# Interface mutations in a minibinder against complement C1q-like protein 4

Target, complement C1q-like protein 4 from Percomorphaceae (possibly a single domain): MTETGKTKVAFSALIETGGAHGPFNKDKTLAFNKVFTNIGDAYNSCSGVFTAPVTGVYHFSFFYHAGGEHKARLTLFKNSEMIVKSSDHQTGSDGADNGGNAAVLQLQQGDKVYVSMPANHHVWAAENHTSFSGFQVC

Starting minibinder, 79 residues: LDVARMSNRDRVRIIYYALYLLERVEDPYVGLRILRMAFEAVQYLDDEYLTEEMANRVDSYYKKHQAEERALEAARAHQ

Structure prediction before any mutation:
């Protein structure tokens, strides 16, 4: 239990060109490797994994842009559990798609939260299109 | 070098070499390129435990690099 008034954790990150944006041969944890907020250092930009440093309630969101010939379907995981995923409806046939989802999660210290992309899918790594963020509520 | 066509052993060697160089490089642009090479090598590892270990090491250096970049930018803003 933290009694010292320590700053709550928060992170925001994007996928930068040349990062782990796909396609890959198997389902892959996306590494949002361009970090502009990582208070508390709980987000690992190389693995793409947030690890809860303390038990608490946390908010997470992800957004993506995907184009062309392949759909992107992203899933937010807590440890091995699927939490939410993007809903992908092909309605415009414009070759591009935007999506995302969010969740508020009760986490125990050490719980891992990350975004997974299915095999042979990709997201656009163009600057500022594909993001993952989270923060501690309480 | 094409890390997608290497063995995991060679990928690990590249990662360790990158970390060694990062301790010695002073130019932040060279440092960033070395980090990107290590980052890519980690993405192609096909062993879950090895990937976690290497990702943690590379992430530690990435966080140091980001902190140094922010400090440099802050110093320039005060000139």
């Amino acid at each position: 239990m933290t009694e010292t008034g320590k700053t709550k954790v928060a992170f925001s990150a994007l996928i930068e060109t040349g990062g782990a944006h796909g396609p890959f041969n198997k389902d892959k944890t996306l590494a949002f490797n361009k970090v502009f907020t990582n208070i508390g250092d709980a987000y690992n930009s190389c693995s793409g994994v947030f690890t809860a440093p303390v038990t608490g309630v946390y908010h997470f969101s992800f957004f993506y842009h995907a184009g062309g010939e392949h759909k992107a379907r992203l899933t937010l995981f807590k440890n091995s559990e699927m939490i939410v995923k993007s809903s992908d409806h092909q309605t415009g046939s414009d070759g591009a798609d935007n999506g995302g989802n969010a969740a508020v999660l009760q986490l125990q210290q050490g719980d891992k939260v990350y975004v997974s992309m299915p095999a042979n899918h990709h997201v656009w790594a163009a600057e500022n299109h594909t993001s993952f963020s989270g923060f501690q509520v309480c | 070098l094409d890390v997608a066509r290497m063995s995991n052993r060679d990928r690990v060697r590249i990662i360790y070499y990158a970390l060694y160089l990062l301790e010695r490089v002073e130019d932040p642009y060279v440092g960033l390129r070395i980090l990107r090479m290590a980052f890519e090598a980690v993405q192609y590892l096909d062993d879950e435990y090895l990937t976690e270990e290497m990702a943690n090491r590379v992430d530690s250096y990435y966080k140091k690099h980001q902190a140094e970049e922010r400090a440099l930018e802050a110093a320039r803003a005060h000139q």

The site consists mostly of target loops, notably the stretch from D41 to S47, together with strand residues such as V35. From the binder's second helix, F39 and V42 rest against target C46, while R36 pairs with target E16. The third helix lies along target N44 to S47 and also reaches V35, D41 and K112.

All structures and binding outcomes here are computational predictions, untested by experiment. Every mutation is in the binder, and each mutant is built from and compared with the incumbent, the best design up to that point.

## 1. V58W/K63E

In the third helix, V58 packs against target C46, while K63 touches target D41 and hydrogen-bonds to the backbone of D41 and Y43. Given V58W/K63E, the mutant is expected to fall far short of the starting design in binding.

No reliable bound arrangement emerges, and the starting design stays. Tryptophan may be too bulky beside target C46, and glutamate may be repelled by target D41, but this pair cannot separate the two effects.

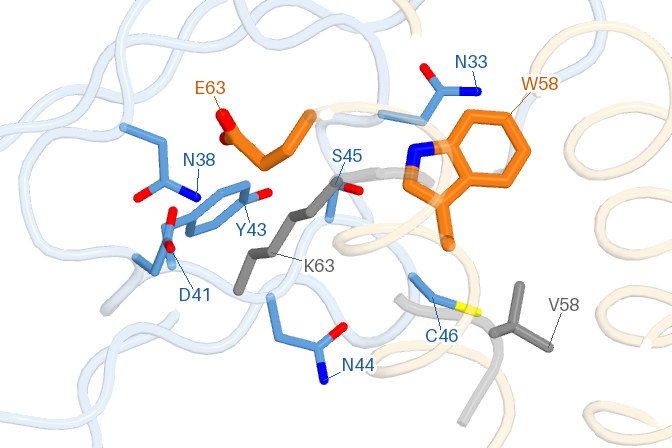
V58W/K63E laid onto the incumbent's pose near target D41, Y43 and C46, with old side chains gray, new ones orange and target residues blue. Here and below, any dashes link polar atoms that lie close in one sampled model; the text follows the consensus of the predictions, so the two can differ.

## 2. Q43A

Q43, in the second helix, hydrogen-bonds to the backbone of target C46 and, through its own backbone, to target K28. The Q43A mutant is a keeper, predicted to bind better, and becomes the incumbent.

Alanine retains the backbone bond to K28 and gives up the bond to C46. The contacts alone do not explain the gain, though a small, helix-favoring residue may sit more easily against the target loops.

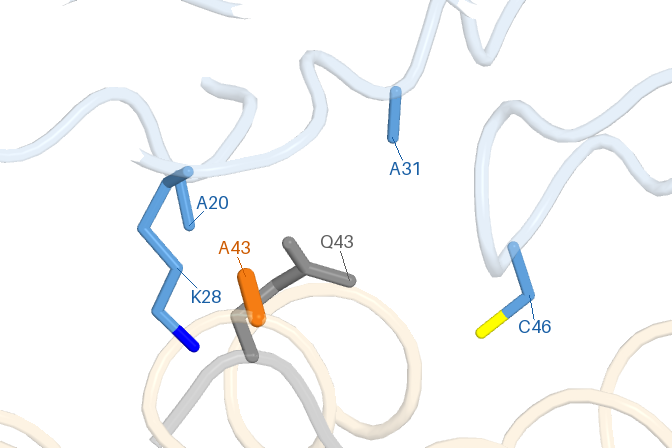
Q43A beside target A20, K28, A31 and C46.

## 3. V58I/E69Q

V58 rests on target C46, whereas E69, farther along the third helix, has no persistent target contact. Swapping in V58I/E69Q is predicted to make a much stronger binder, and both mutations are carried forward.

I58 still packs on C46, and Q69 still makes no lasting contact. Elsewhere, binder F39 gains target S45, binder D47 forms a salt bridge with target K28, and the backbone bond to K28 passes from binder A43 to V42. Binder K63 loses its bond to target Y43. Isoleucine's extra carbon may fill the interface better, but removing the charge at 69 could also contribute.

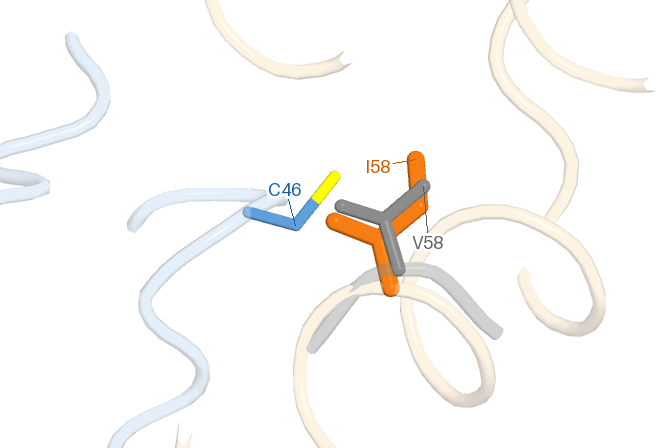
V58I beside target C46.

## 4. F39Q/E48D

F39, in the second helix, covers target N33, S45 and C46, and loop residue E48 forms a salt bridge with target K26. For F39Q/E48D, the predicted binding verdict is strongly unfavorable, so the incumbent stands.

D48 preserves the salt bridge, but Q39 packs only on C46. Binder V42 and D47 also lose polar contacts with target K28 and T29. Loss of the broad aromatic face is a plausible cause, although the shorter acid at 48 may share responsibility.

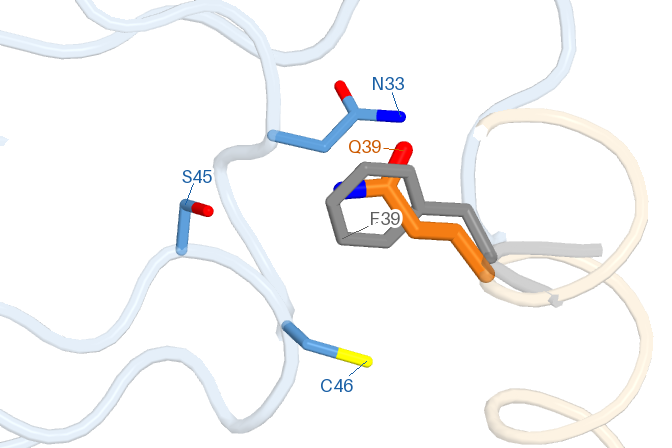
F39Q beside target N33, S45 and C46.

## 5. A55T

A55, in the third helix, sits against target C46 and S47. With A55T, the mutant is expected to bind far less well than the incumbent and is set aside.

The complex has no dependable predicted pose. Threonine branches immediately beside the backbone, which may crowd this close approach to the target and is also less favorable in a helix.

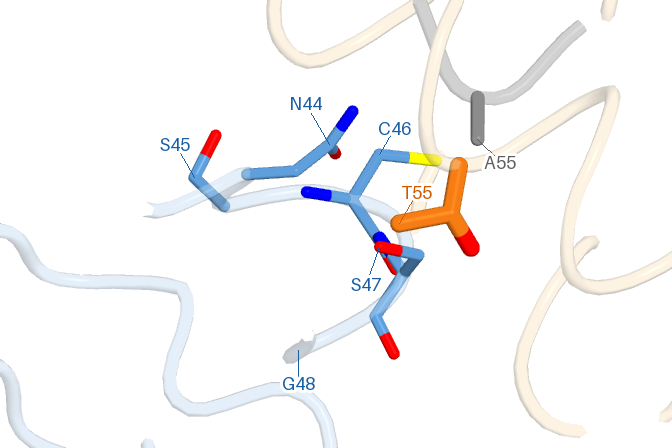
A55T laid onto the incumbent's pose beside target N44, C46 and S47.

## 6. K63E

In the current incumbent, K63 packs against target D41. The K63E mutant is dropped, with much weaker predicted binding.

Again the binder finds no convincing placement. Putting a carboxylate next to the target's aspartate probably creates repulsion. This mutation could by itself account for the result of mutant 1, so the effect of V58W remains unknown.

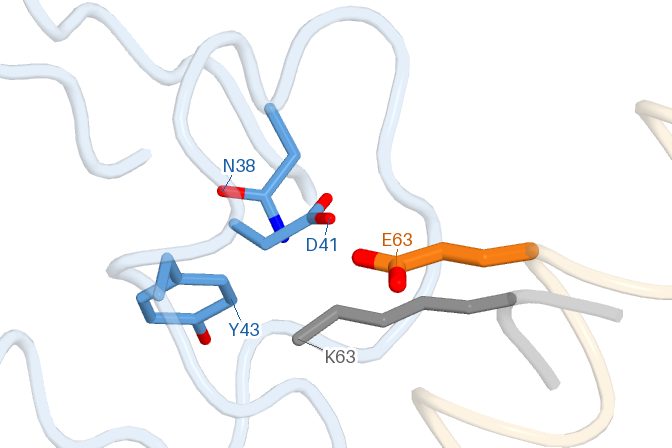
K63E laid onto the incumbent's pose beside target N38, D41 and Y43.

## 7. D59Y

D59, in the third helix, packs on target N44 and hydrogen-bonds to both the backbone and side chain of target S45. Introducing D59Y leaves a weaker binder in the prediction, and it is not retained.

Y59 keeps the N44 packing and reaches target N38 with a hydrogen bond, but both bonds to S45 disappear. Binder Y62 also loses its bonds to the backbone of target N33 and V35. The new contacts, including a salt bridge from binder K63 to target D41, apparently do not make up for these losses.

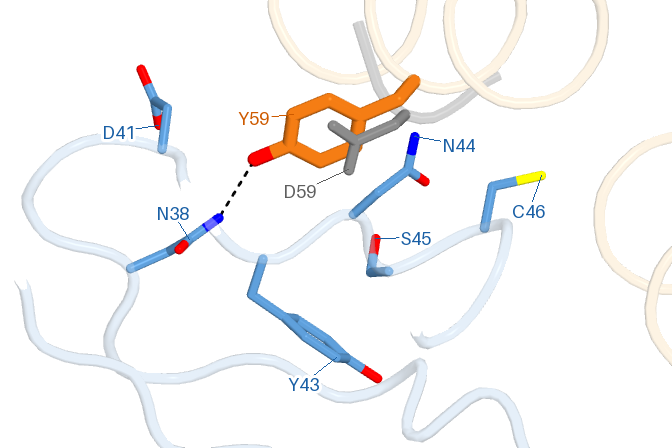
D59Y beside target N38, N44 and S45.

## 8. R36A/F39I

In the second helix, R36 now only grazes target E16, while F39 spans target N33, S45 and C46. For R36A/F39I, the computed binding verdict is unfavorable, and neither mutation is kept.

A36 has no consistent contact, I39 packs only on N33, and binder A55 loses target S47. Isoleucine is hydrophobic but seems unable to cover the same surface as a phenyl ring. This agrees with mutant 4, though neither mutant isolates position 39.

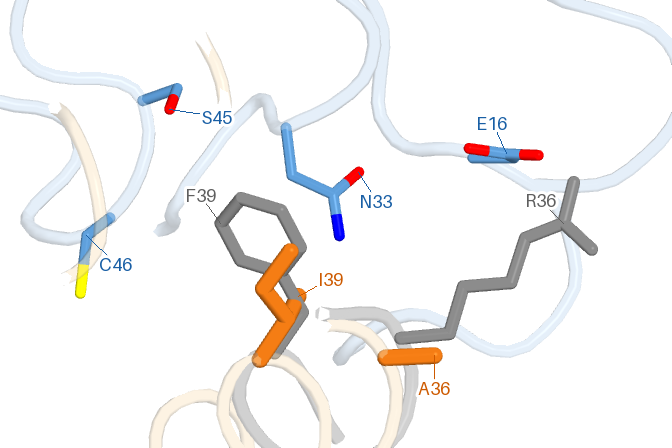
R36A/F39I beside target E16, N33, S45 and C46.

## 9. V42L

V42, in the second helix, packs on target C46 and bonds through its backbone to target K28. Given V42L, the mutant is expected to roughly equal the incumbent in binding, so valine stays.

Leucine preserves both contacts. Binder L50 gains target C46 while binder A55 loses target S47, suggesting that the additional carbon redistributes the packing without improving it.

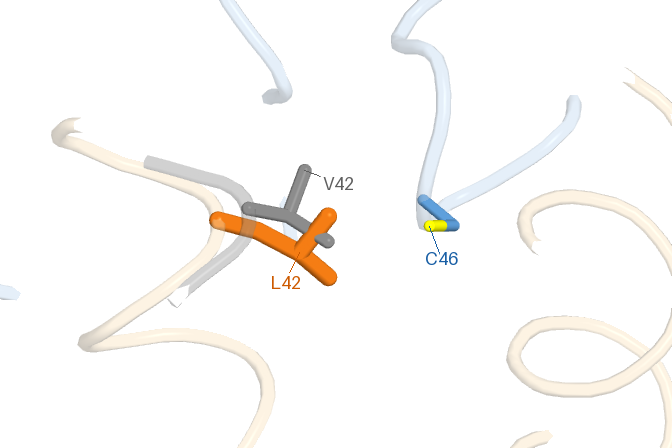
V42L beside target C46.

## 10. A55R

A55 presents its methyl group to target C46 and S47. The A55R mutant is discarded, being predicted to bind more weakly.

R55 retains both contacts and adds a backbone hydrogen bond to target N44. Despite further gains at binder L50 and R70, binder D56's predecessor N56 loses its bond to target N44, and binder D47 and K63 no longer pack on target T29 and D41, respectively. Arginine's unbranched, flexible stem may explain why it fares less poorly than threonine, but the position appears to prefer a small residue.

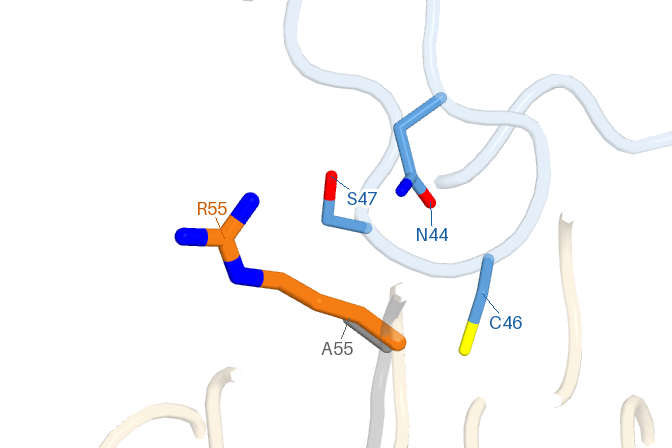
A55R beside target N44, C46 and S47.

## 11. R36K

R36 makes only a glancing contact with target E16. Swapping in R36K is predicted to leave an about equally good binder, and arginine remains.

Lysine keeps the positive charge but has no sustained target contact. The direct interaction with E16 therefore seems to contribute little, although this exchange does not test whether the charge matters.

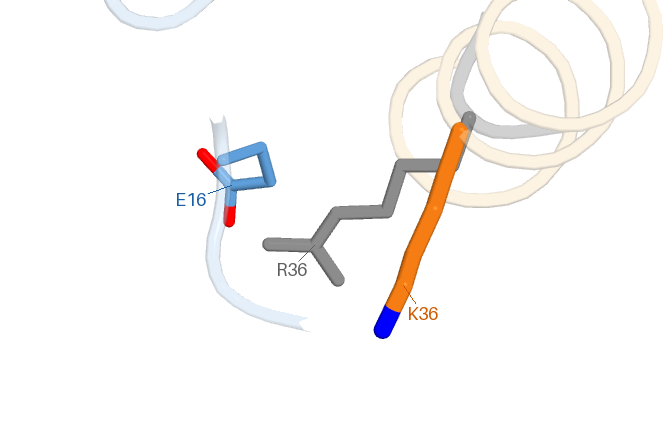
R36K beside target E16.

## 12. N56T

N56, in the third helix, hydrogen-bonds to target N44. For N56T, the predicted binding verdict is neutral, and the incumbent is unchanged.

T56 scarcely reaches N44, but the backbone of binder A55 now bonds to that residue. Binder L50 also gains target C46, while A55 loses target S47. The asparagine's hydrogen bond appears to be dispensable or readily replaced.

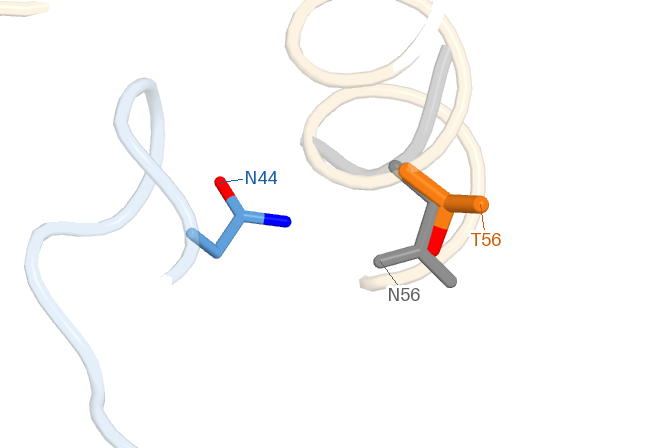
N56T beside target N44.

## 13. D47Y/I58S

Loop residue D47 packs on target K28 and T29, forms a salt bridge with K28, and bonds to both the backbone and side chain of T29. I58 rests on target C46. With D47Y/I58S, the mutant is expected to fall far below the incumbent in binding and is rejected.

No credible bound structure results. Tyrosine removes the charge from a compact polar network, while serine removes most of a hydrophobic side chain. Either could be responsible.

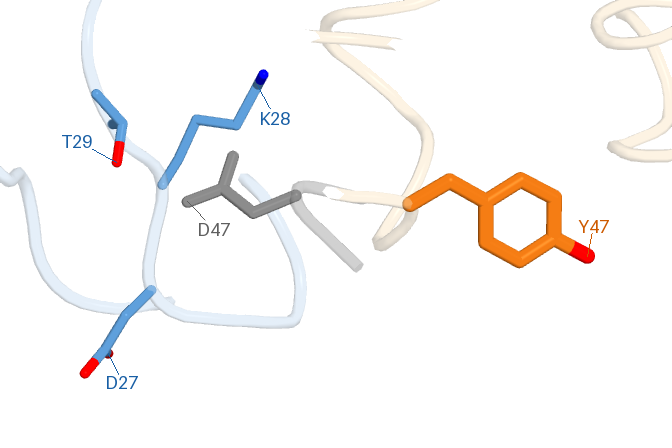
D47Y laid onto the incumbent's pose beside target D27, K28 and T29.

## 14. D59S

D59 lies against target N44 and holds target S45 through backbone and side-chain hydrogen bonds. The D59S mutant is dropped, as its predicted binding is far worse.

Its position on the target is uncertain. Serine can hydrogen-bond, but it is shorter and uncharged, and probably cannot reproduce the carboxylate's grip on S45. Together with D59Y, this suggests a specific need for aspartate's shape and chemistry.

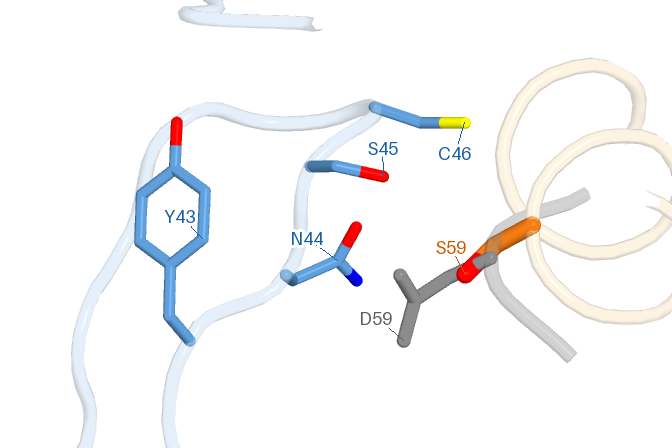
D59S beside target Y43, N44, S45 and C46.

## 15. A43L

A43 lightly brushes target A20, F24 and K28. Introducing A43L is predicted to leave a much weaker binder, so alanine stays.

The mutant does not settle into a trustworthy pose. Light contact evidently need not mean spare room, and leucine may collide with the surrounding target loops. Alanine's advantage over both glutamine and leucine points to a size limit.

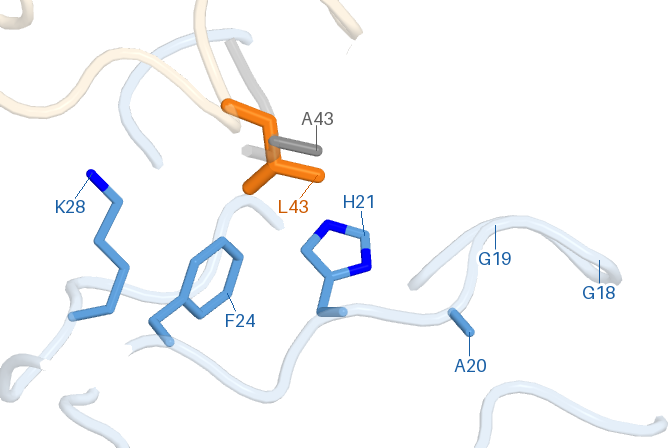
A43L beside target A20, H21, F24 and K28.

## 16. N56D

N56 forms a hydrogen bond with target N44. For N56D, the predicted binding verdict is favorable, and the mutant becomes the incumbent.

D56 keeps that bond, and binder L50 gains packing on target C46. The same L50 contact appears in mutants 9, 10 and 12 without an improvement, so it is unlikely to be the whole explanation. Because aspartate and asparagine are nearly identical in size, the negative charge is the likelier source.

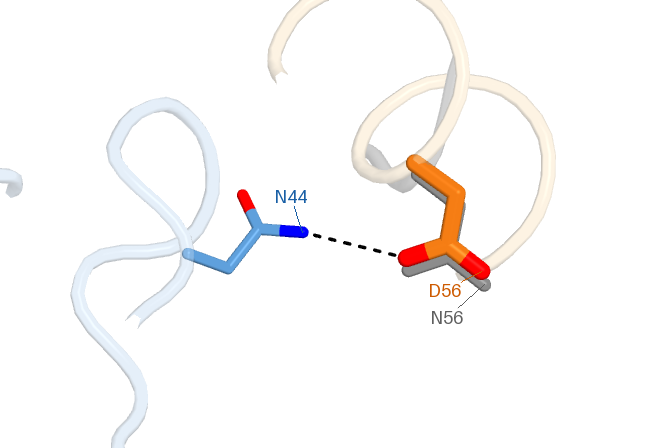
N56D beside target N44.

## 17. L45Y

L45, in the loop after the second helix, contacts target K28 through a backbone hydrogen bond. Given L45Y, the mutant is expected to trail the incumbent in binding by a wide margin and is not kept.

The backbone bond survives, and binder K63 gains a bond to the backbone of target D41. However, binder D47 stops packing on target K28, L50 loses target S47, and Q66 loses its bond to target V35. These scattered losses suggest that the larger ring disturbs the loop and shifts how the binder sits.

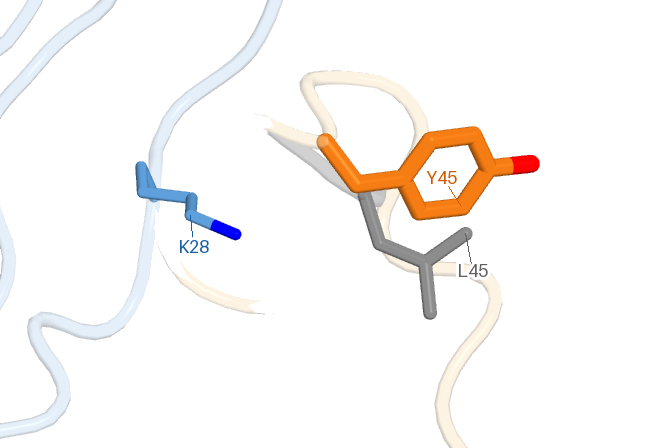
L45Y beside target K28.

## 18. D56E

D56 hydrogen-bonds to target N44. The D56E mutant brings no predicted gain or loss in binding, and aspartate is retained.

Glutamate makes only marginal contact with N44, yet performs about as well. As with N56T, the direct hydrogen bond seems optional, which supports negative charge as the useful feature here.

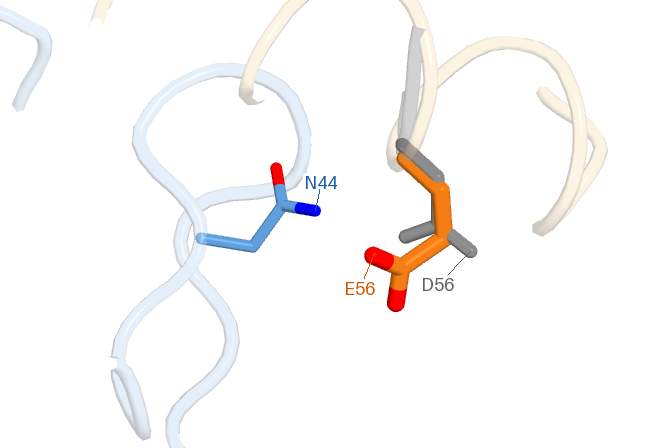
D56E beside target N44.

## 19. K63R

K63 now both packs on target D41 and forms a salt bridge with it. Swapping in K63R is expected to give a binder of about equal strength, so lysine stays.

Arginine reproduces both interactions. Set against K63E, this suggests that the sign of the charge matters more than which basic residue supplies it.

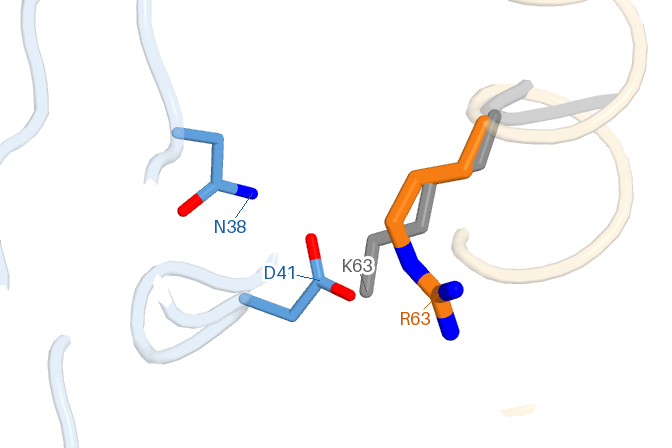
K63R beside target N38 and D41.

## Final design and target preferences

The best design overall is mutant 16, which carries Q43A, N56D, V58I and E69Q. It has a confidently modelled interface and is predicted to bind far better than the starting design.

Final sequence: LDVARMSNRDRVRIIYYALYLLERVEDPYVGLRILRMAFEAVAYLDDEYLTEEMADRIDSYYKKHQAEQRALEAARAHQ

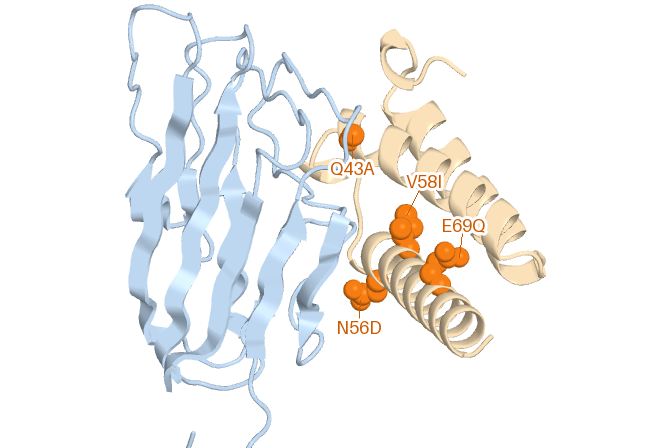
The final complex, with the target pale blue, the binder pale orange and side chains that differ from the start shown as orange spheres.

The predictions favor a close hydrophobic enclosure around target C46, formed by binder F39, V42, L50, A55 and I58. Valine and leucine serve equally at 42. Phenylalanine at 39 and isoleucine at 58 appear preferable, though that evidence comes from paired mutations. Binder positions 43 and 55 favor alanine over every larger residue tried, and 45 favors leucine over tyrosine.

Around this core, the predictions favor aspartate at binder position 59 to hold target S45, lysine or arginine at 63 opposite target D41, and either acidic residue at 56 near target N44. Position 36 accepts either basic residue. The acidic binder loop of D46, D47 and E48 faces target K26, K28 and T29, while binder Y62 and Q66 bond to the backbone of target V35, although none of these is tested alone.

The changes to avoid, on these predictions, are added bulk at binder positions 43, 45 and 55, negative charge opposite target D41, and loss of the carboxylate that holds target S45.